User: The target is a TerB family tellurite resistance protein from Ignavibacteriota.

Target sequence: MELTYKDKSEFLRGFLTLIRKDGAICNYERKMALIIGRHFGFAEDFCIEALDTLLENEYISEAPPVFSNREVARYFISETYNILEQIHELSLAELKWLDSVSQANHIDRRNFPFLLQLSENY

Starting nanobody, numbered sequentially along the chain: QVQLVESGGGLVQAGGSLRLSCAASRSTERIFQMGWYRQAPGKQRELVADILIFGDTLYADSVKGRFTIARDNAKNTAYLQMNSLKPEDTAVYYCNADVLEDLDGSLWGQGTQVTVSS

A model of the two together, with the target as the first chain:
Amino acid sequence: MELTYKDKSEFLRGFLTLIRKDGAICNYERKMALIIGRHFGFAEDFCIEALDTLLENEYISEAPPVFSNREVARYFISETYNILEQIHELSLAELKWLDSVSQANHIDRRNFPFLLQLSENY
Amino acid sequence: QVQLVESGGGLVQAGGSLRLSCAASRSTERIFQMGWYRQAPGKQRELVADILIFGDTLYADSVKGRFTIARDNAKNTAYLQMNSLKPEDTAVYYCNADVLEDLDGSLWGQGTQVTVSS
Repeated sequence: MELTYKDKSEFLRGFLTLIRKDGAICNYERKMALIIGRHFGFAEDFCIEALDTLLENEYISEAPPVFSNREVARYFISETYNILEQIHELSLAELKWLDSVSQANHIDRRNFPFLLQLSENY
Repeated sequence: QVQLVESGGGLVQAGGSLRLSCAASRSTERIFQMGWYRQAPGKQRELVADILIFGDTLYADSVKGRFTIARDNAKNTAYLQMNSLKPEDTAVYYCNADVLEDLDGSLWGQGTQVTVSS
């Protein structure tokens, strides 16, 4: 899968937004963010500072990431869910935010079984 | 506890090919990152190739176009296809993985020798 430079930036921003949703960042989430940042060519000290200030950082937009194509977006939604649920059960806030990513990238939430429970809240 | 089992090293002539494998021996968890580092005698350990669970790859400049990393997420196994091998590729190759439940950091394999004769 080929990611543009903007896709990489949106991916990292999106991941940081997701992991801060519950008001705490566990060591596994921190480790994953640092690895993503390194892999995508972000400076380590930049990523460390972003993580250290993440919970109070008003300058990191919480808007859902928009990717160059729906395949990247589907991959972001599915894989971030799958890896994070190994650490903890995702909260309603995290699931609603992942749903917002699907909407922003024009993907029907029914493509993601873990989002189907949200439709019952209407 | 997860352990890394490496295979596929050996002796090969310059221009030849080898395929390394690294399997996580005991885990139902998805492994976030897998890759290889190498160390030649008297040199620092260096990154060769790395792959995330998301499929994104990273290569050292010295191996781009010659080496290909892939992973099978269902088997928690990574493969390094090494083509057009050069004597400069001679080193011990170490598999590396970051396991999400291990707070102490990365896991390392015991290493496998790759020797490229001229």

Advisor: All structures and binding effects here are computed estimates, untested by experiment.

User: The first candidate makes binder swaps L52Y and F54Q in CDR2. L52 touches target I36 and H39, while F54 contacts target F11, I36, Y75, E79 and T80. Claim: the candidate and its parent, the starting design, are predicted to bind about equally. True or false?

Advisor: False; predicted binding is far worse, so the parent stays. No reliable pose emerges. Glutamine may serve the largely hydrophobic patch poorly, or tyrosine may crowd it.

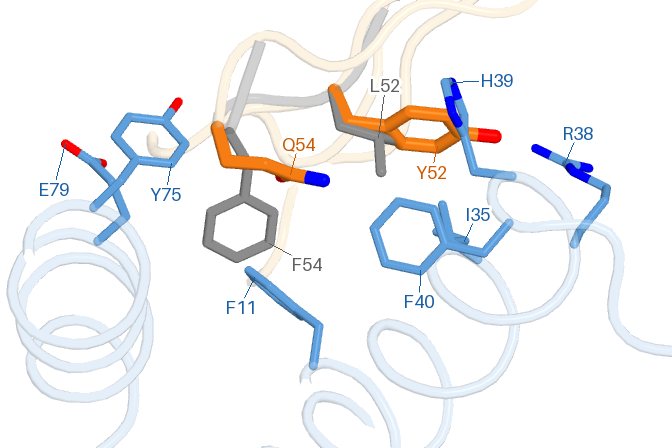
F54Q and L52Y overlaid on the parent's pose near target F11, H39 and Y75, with old side chains gray, new ones orange and target residues blue. Only one of the repeated predictions is pictured each time, with dashes for its possible hydrogen bonds; only those that persist from model to model count as bonds in the text.

User: Next come D56L and, in CDR3, L103F. D56 hydrogen-bonds to target H39 and touches F40; L103 rests on target Y28. Do they leave predicted binding unchanged?

Advisor: Yes, essentially, and neither is kept. L56 trades the hydrogen bond for packing that extends to target Y75, and F103 adds target N27. Gains and losses may cancel.

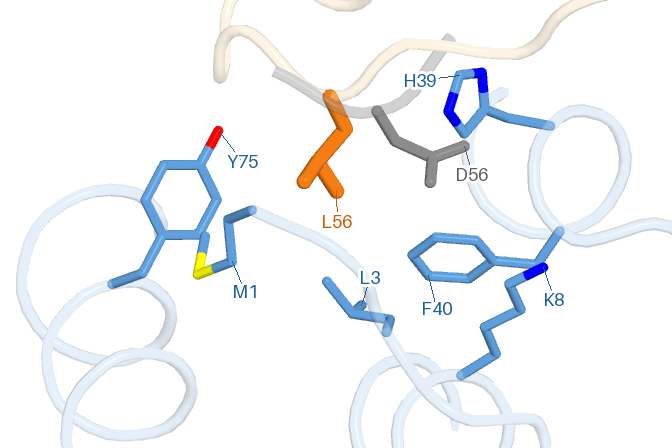
D56L beside target H39, F40 and Y75.

User: Quick check on G55I with L103F, where G55 grazes target Y75 and L103 contacts Y28: predicted gain, loss or wash?

Advisor: A loss, so the parent stands. I55 reaches target F11, Y75 and E79, but binder D50 loses its salt bridge to target R38. Branched isoleucine may strain the loop, though its effect isn't isolated.

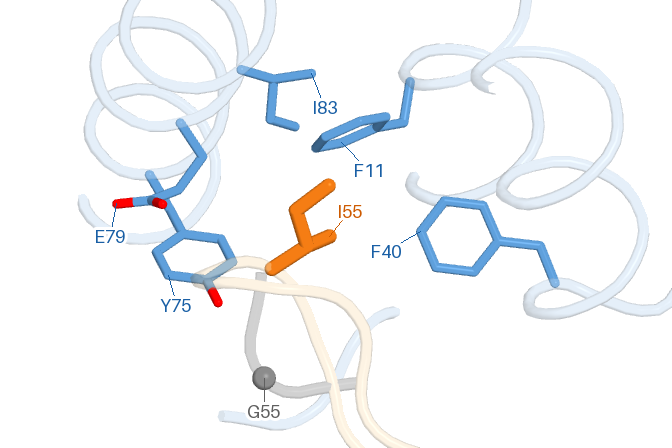
G55I among target F11, Y75 and E79.

User: L100 sits against target Y28, M32 and I83, and G105's backbone hydrogen-bonds to target K31. Are L100M and G105S a predicted improvement?

Advisor: No, a regression, and both are dropped. M100 touches target M32 and Q86 but leaves Y28 and I83, while S105 makes no lasting contact. Either loss could loosen CDR3.

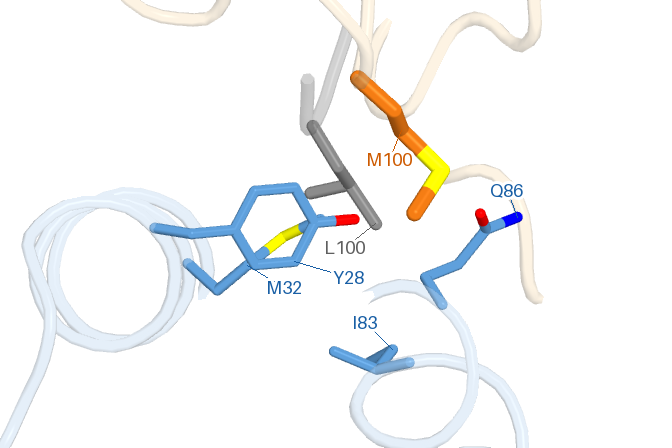
L100M near target Y28, M32, I83 and Q86.

User: Now Q33I in CDR1, with D56F. Q33 touches target I35; D56 contacts target H39 and F40. Claim: modelled binding matches the parent's. True or false?

Advisor: True, roughly, so the parent remains. I33 keeps the I35 contact, and F56 spreads over target M1, L3, F11 and F40. That edge seems to accept bulk without rewarding it.

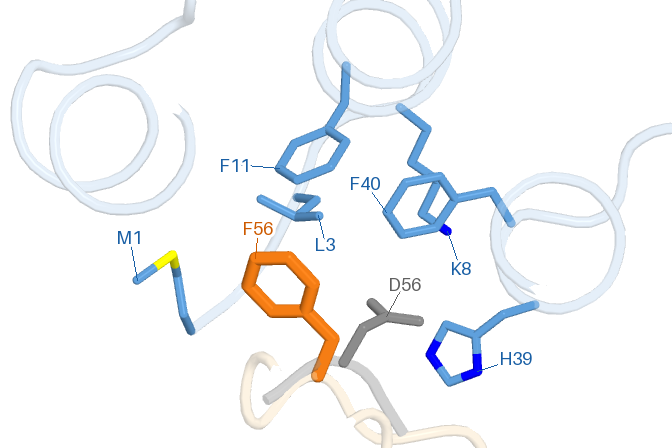
D56F beside target M1, L3, F11 and F40.

User: L52 lies on target I36 and H39, and F54 on the patch around target F11 and Y75. Do L52M and F54I leave predicted binding unchanged?

Advisor: No, it falls sharply, and both are discarded. The model finds no convincing pose. Since both replacements are hydrophobic, shape probably matters too, perhaps especially the flat ring at 54.

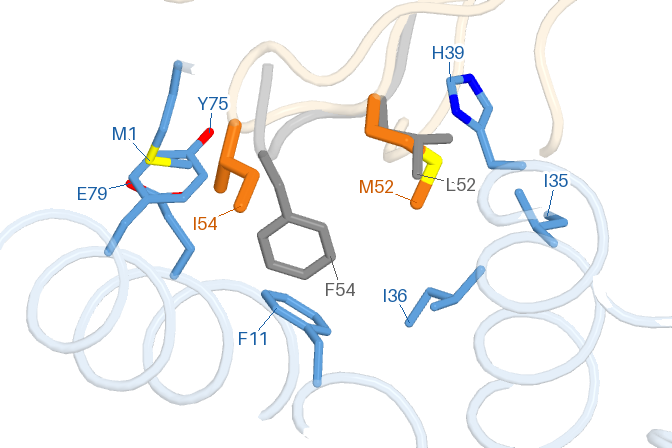
F54I and L52M overlaid on the parent's pose near target F11, I36 and Y75.

User: G55 only brushes target Y75, and D102 only brushes target Y28. For G55M with D102V, is the prediction gain, loss or wash?

Advisor: Gain, and this becomes the parent. M55 packs against Y75, V102 grazes target K31, and binder N73 gains a hydrogen bond to target E79. Flexible methionine may fit where isoleucine struggles, though removing D102's charge could also contribute.

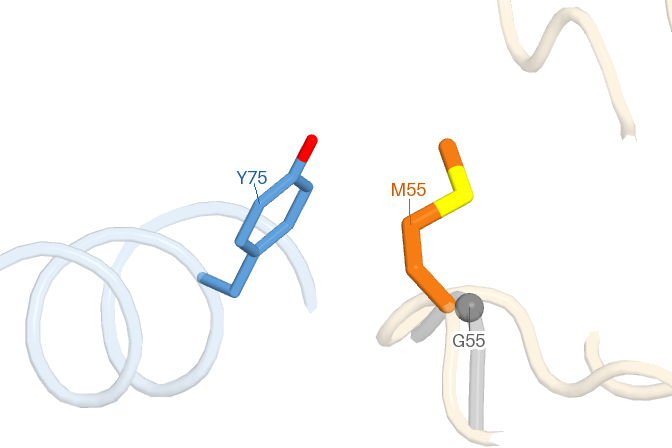
G55M beside target Y75.

User: F32 nestles among target M32, I35, I36 and I83, while D56 hydrogen-bonds to target H39. Do F32Y and D56N improve predicted binding?

Advisor: No, they are a large regression and are rejected. N56 retains the hydrogen bond, but Y32 holds only target M32. The added hydroxyl plausibly suits this nonpolar pocket badly, although D56N may share the blame.

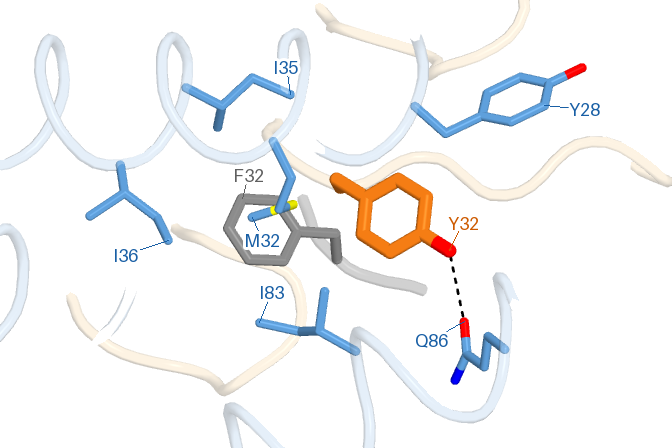
F32Y near target M32, I35, I36 and I83.

User: Take L103M and G105S. L103 now skims target Y28 and K31, and G105's backbone bonds to K31. Claim: predicted binding stays about equal. True or false?

Advisor: False; it is worse, so the parent holds. M103 hardly meets Y28, and S105 loses the bond. Both G105S candidates lose it, suggesting that glycine's flexibility helps here.

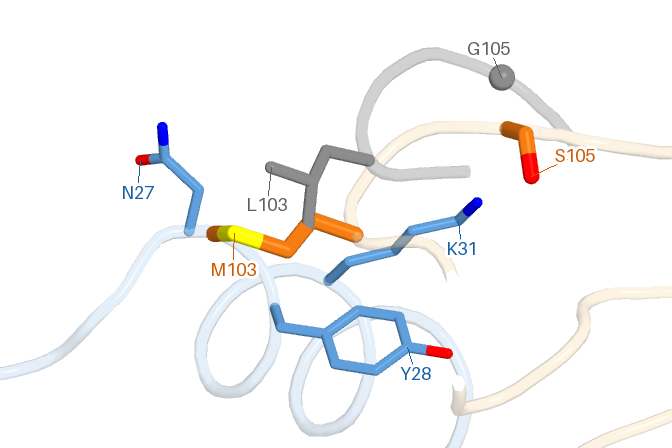
L103M and G105S near target Y28 and K31.

User: Q33 touches target I35. D98 forms a salt bridge with target K31, touches I35 and makes a backbone hydrogen bond with Y28. Do Q33L and D98F leave computed binding unchanged?

Advisor: No, it rises, and both carry forward. L33 contacts target I35 and H39, while F98 covers target Y28, K31, M32 and I35. Burying this largely nonpolar helical surface apparently outweighs the salt bridge.

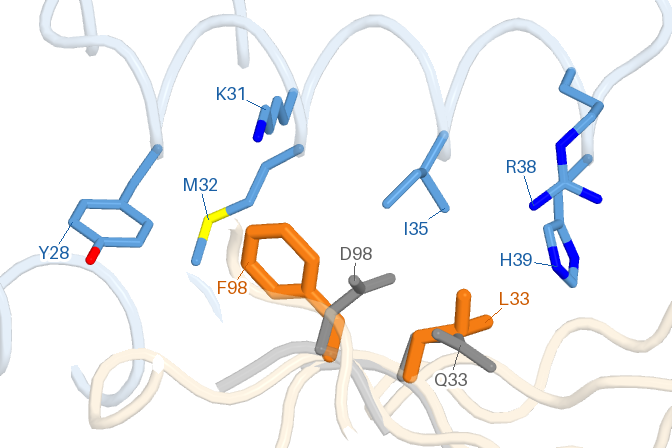
D98F and Q33L near target K31, M32, I35 and H39.

User: What about L33I with D104L? L33 contacts target I35 and H39, and D104 has a backbone hydrogen bond with target K31. Predicted gain, loss or wash?

Advisor: A heavy loss, leaving the parent in place. No dependable pose appears. I33 is tolerated in an earlier candidate, which casts suspicion on D104L, but the surroundings have since changed.

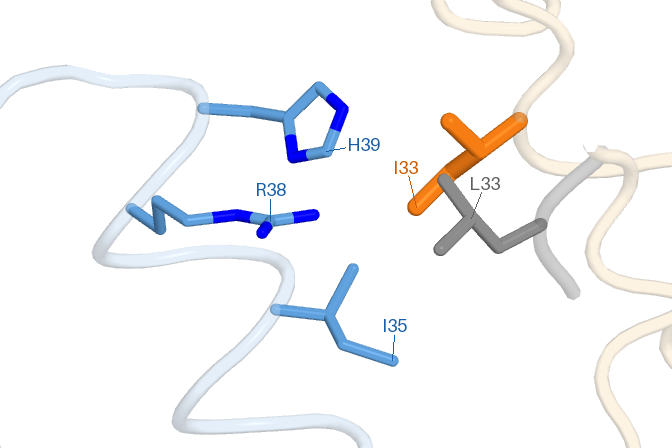
L33I overlaid on the parent's pose near target I35, R38 and H39.

User: I53 touches target E79 and I83, and L58 touches target R38 and H39. Are I53P and L58N an improvement in the model?

Advisor: Yes, and they make the new parent. P53 keeps E79 and N58 keeps H39. Binder R30 gains a salt bridge to target E85, and framework Y37 a hydrogen bond to target R38. Proline may steady CDR2, and asparagine may suit the polar neighbors.

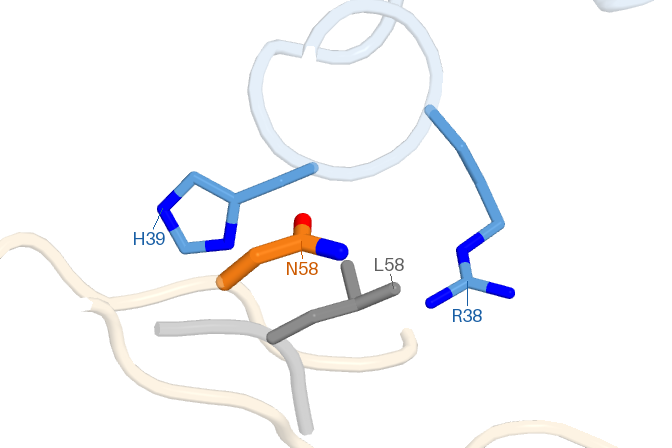
L58N beside target R38 and H39.

User: Consider D56Q and T57N. D56 hydrogen-bonds to target H39 and touches L3; T57 just grazes H39. Claim: predicted binding is about the same. True or false?

Advisor: False; it is much worse, and neither is retained. Q56 bonds to target L3's backbone and keeps a backbone bond with H39, while N57 has no stable contact. Binder P53 and N58 lose their packing, hinting at a disturbed loop.

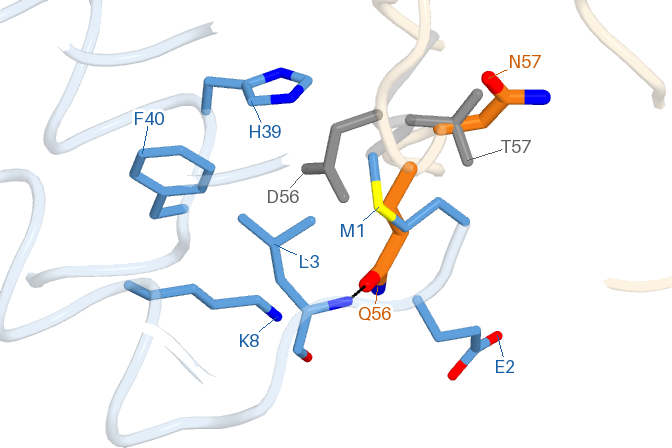
D56Q and T57N near target L3, H39 and F40.

User: D56 holds target H39 and L3, while L103 lies on target Y28 with a backbone bond to K31. Do D56I and L103V leave predicted binding unchanged?

Advisor: No, it drops, so the parent stays. I56 contacts target L3, F11, H39 and F40 without hydrogen bonds, V103 scarcely reaches K31, and the pose shifts. Valine may be too short to hold Y28.

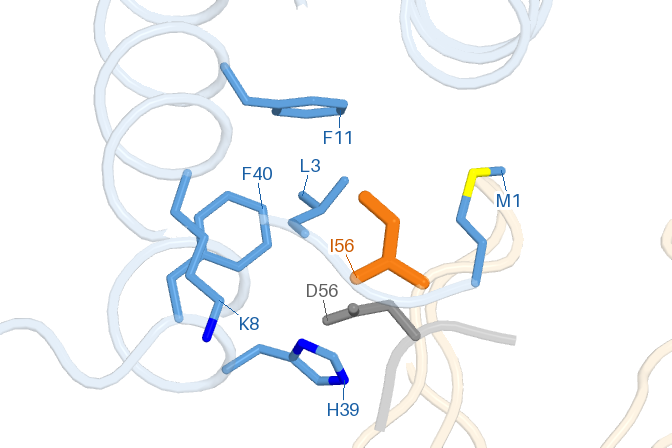
D56I among target L3, F11, H39 and F40.

User: L33 meets target I35 and H39, and F98 meets target K31 and I35. Is L33S with F98A a predicted gain, loss or wash?

Advisor: A large loss, and both are set aside. The pose becomes uncertain, probably because the small side chains uncover target I35.

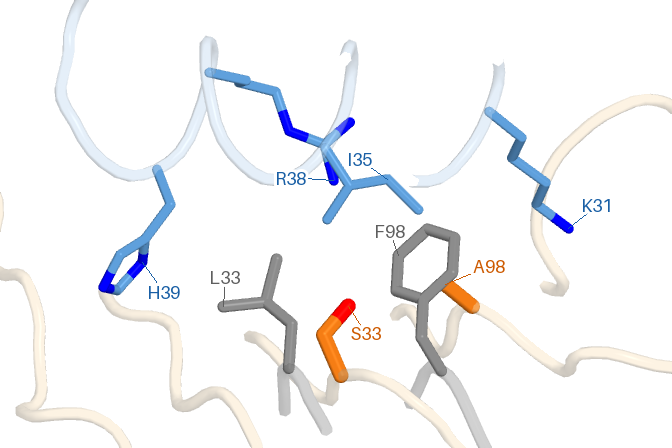
F98A and L33S overlaid on the parent's pose near target K31, I35 and H39.

User: P53 rests on target E79 and N58 on target H39. Do P53I and N58D improve modelled binding?

Advisor: No, they regress. I53 contacts target Y75 and I83, and D58 forms a salt bridge with target R38, but binder R30 leaves target E85 and L33 leaves H39. Losing proline's rigidity may contribute.

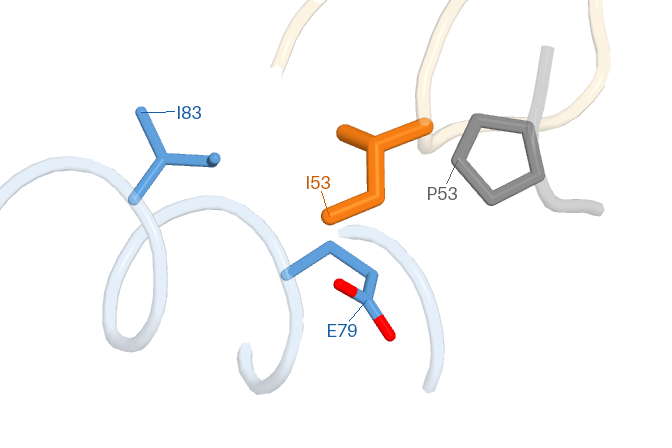
P53I beside target E79 and I83.

User: Which design is best overall, and what does this target want?

Advisor: The best carries Q33L, I53P, G55M, L58N, D98F and D102V, with far better predicted binding than the start.

Final sequence: QVQLVESGGGLVQAGGSLRLSCAASRSTERIFLMGWYRQAPGKQRELVADILPFMDTNYADSVKGRFTIARDNAKNTAYLQMNSLKPEDTAVYYCNAFVLEVLDGSLWGQGTQVTVSS

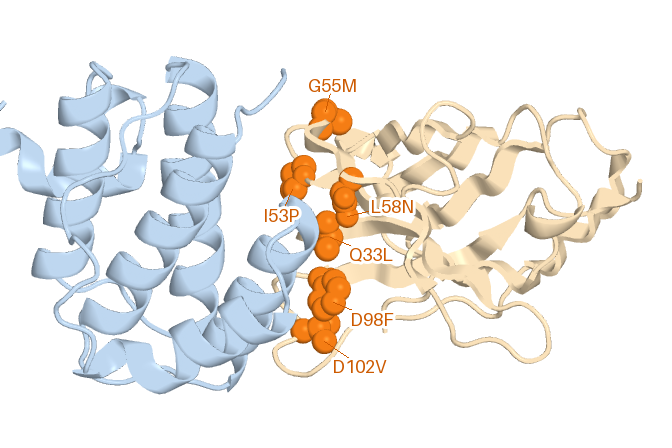
The final complex, with the target pale blue, the binder pale orange and side chains that differ from the start as orange spheres.

The predictions favor a hydrophobic core: binder F32, L33 and F98 around target I35, L52 against target H39 and F40, and F54 against target F11 and Y75. Around it they favor polar partners, with binder D50 and Y37 at target R38, D56 and N58 at target H39, and R30 at target E85. They also favor proline at 53, leucines at 100 and 103, and a CDR3 backbone that can hydrogen-bond to target K31.

They disfavor shrinking binder 33 and 98, replacing L52 and F54, adding a hydroxyl at 32, and putting serine at 105, though swaps come in pairs and individual blame is uncertain. Extra hydrophobic contact at 56 brings no predicted gain in these candidates.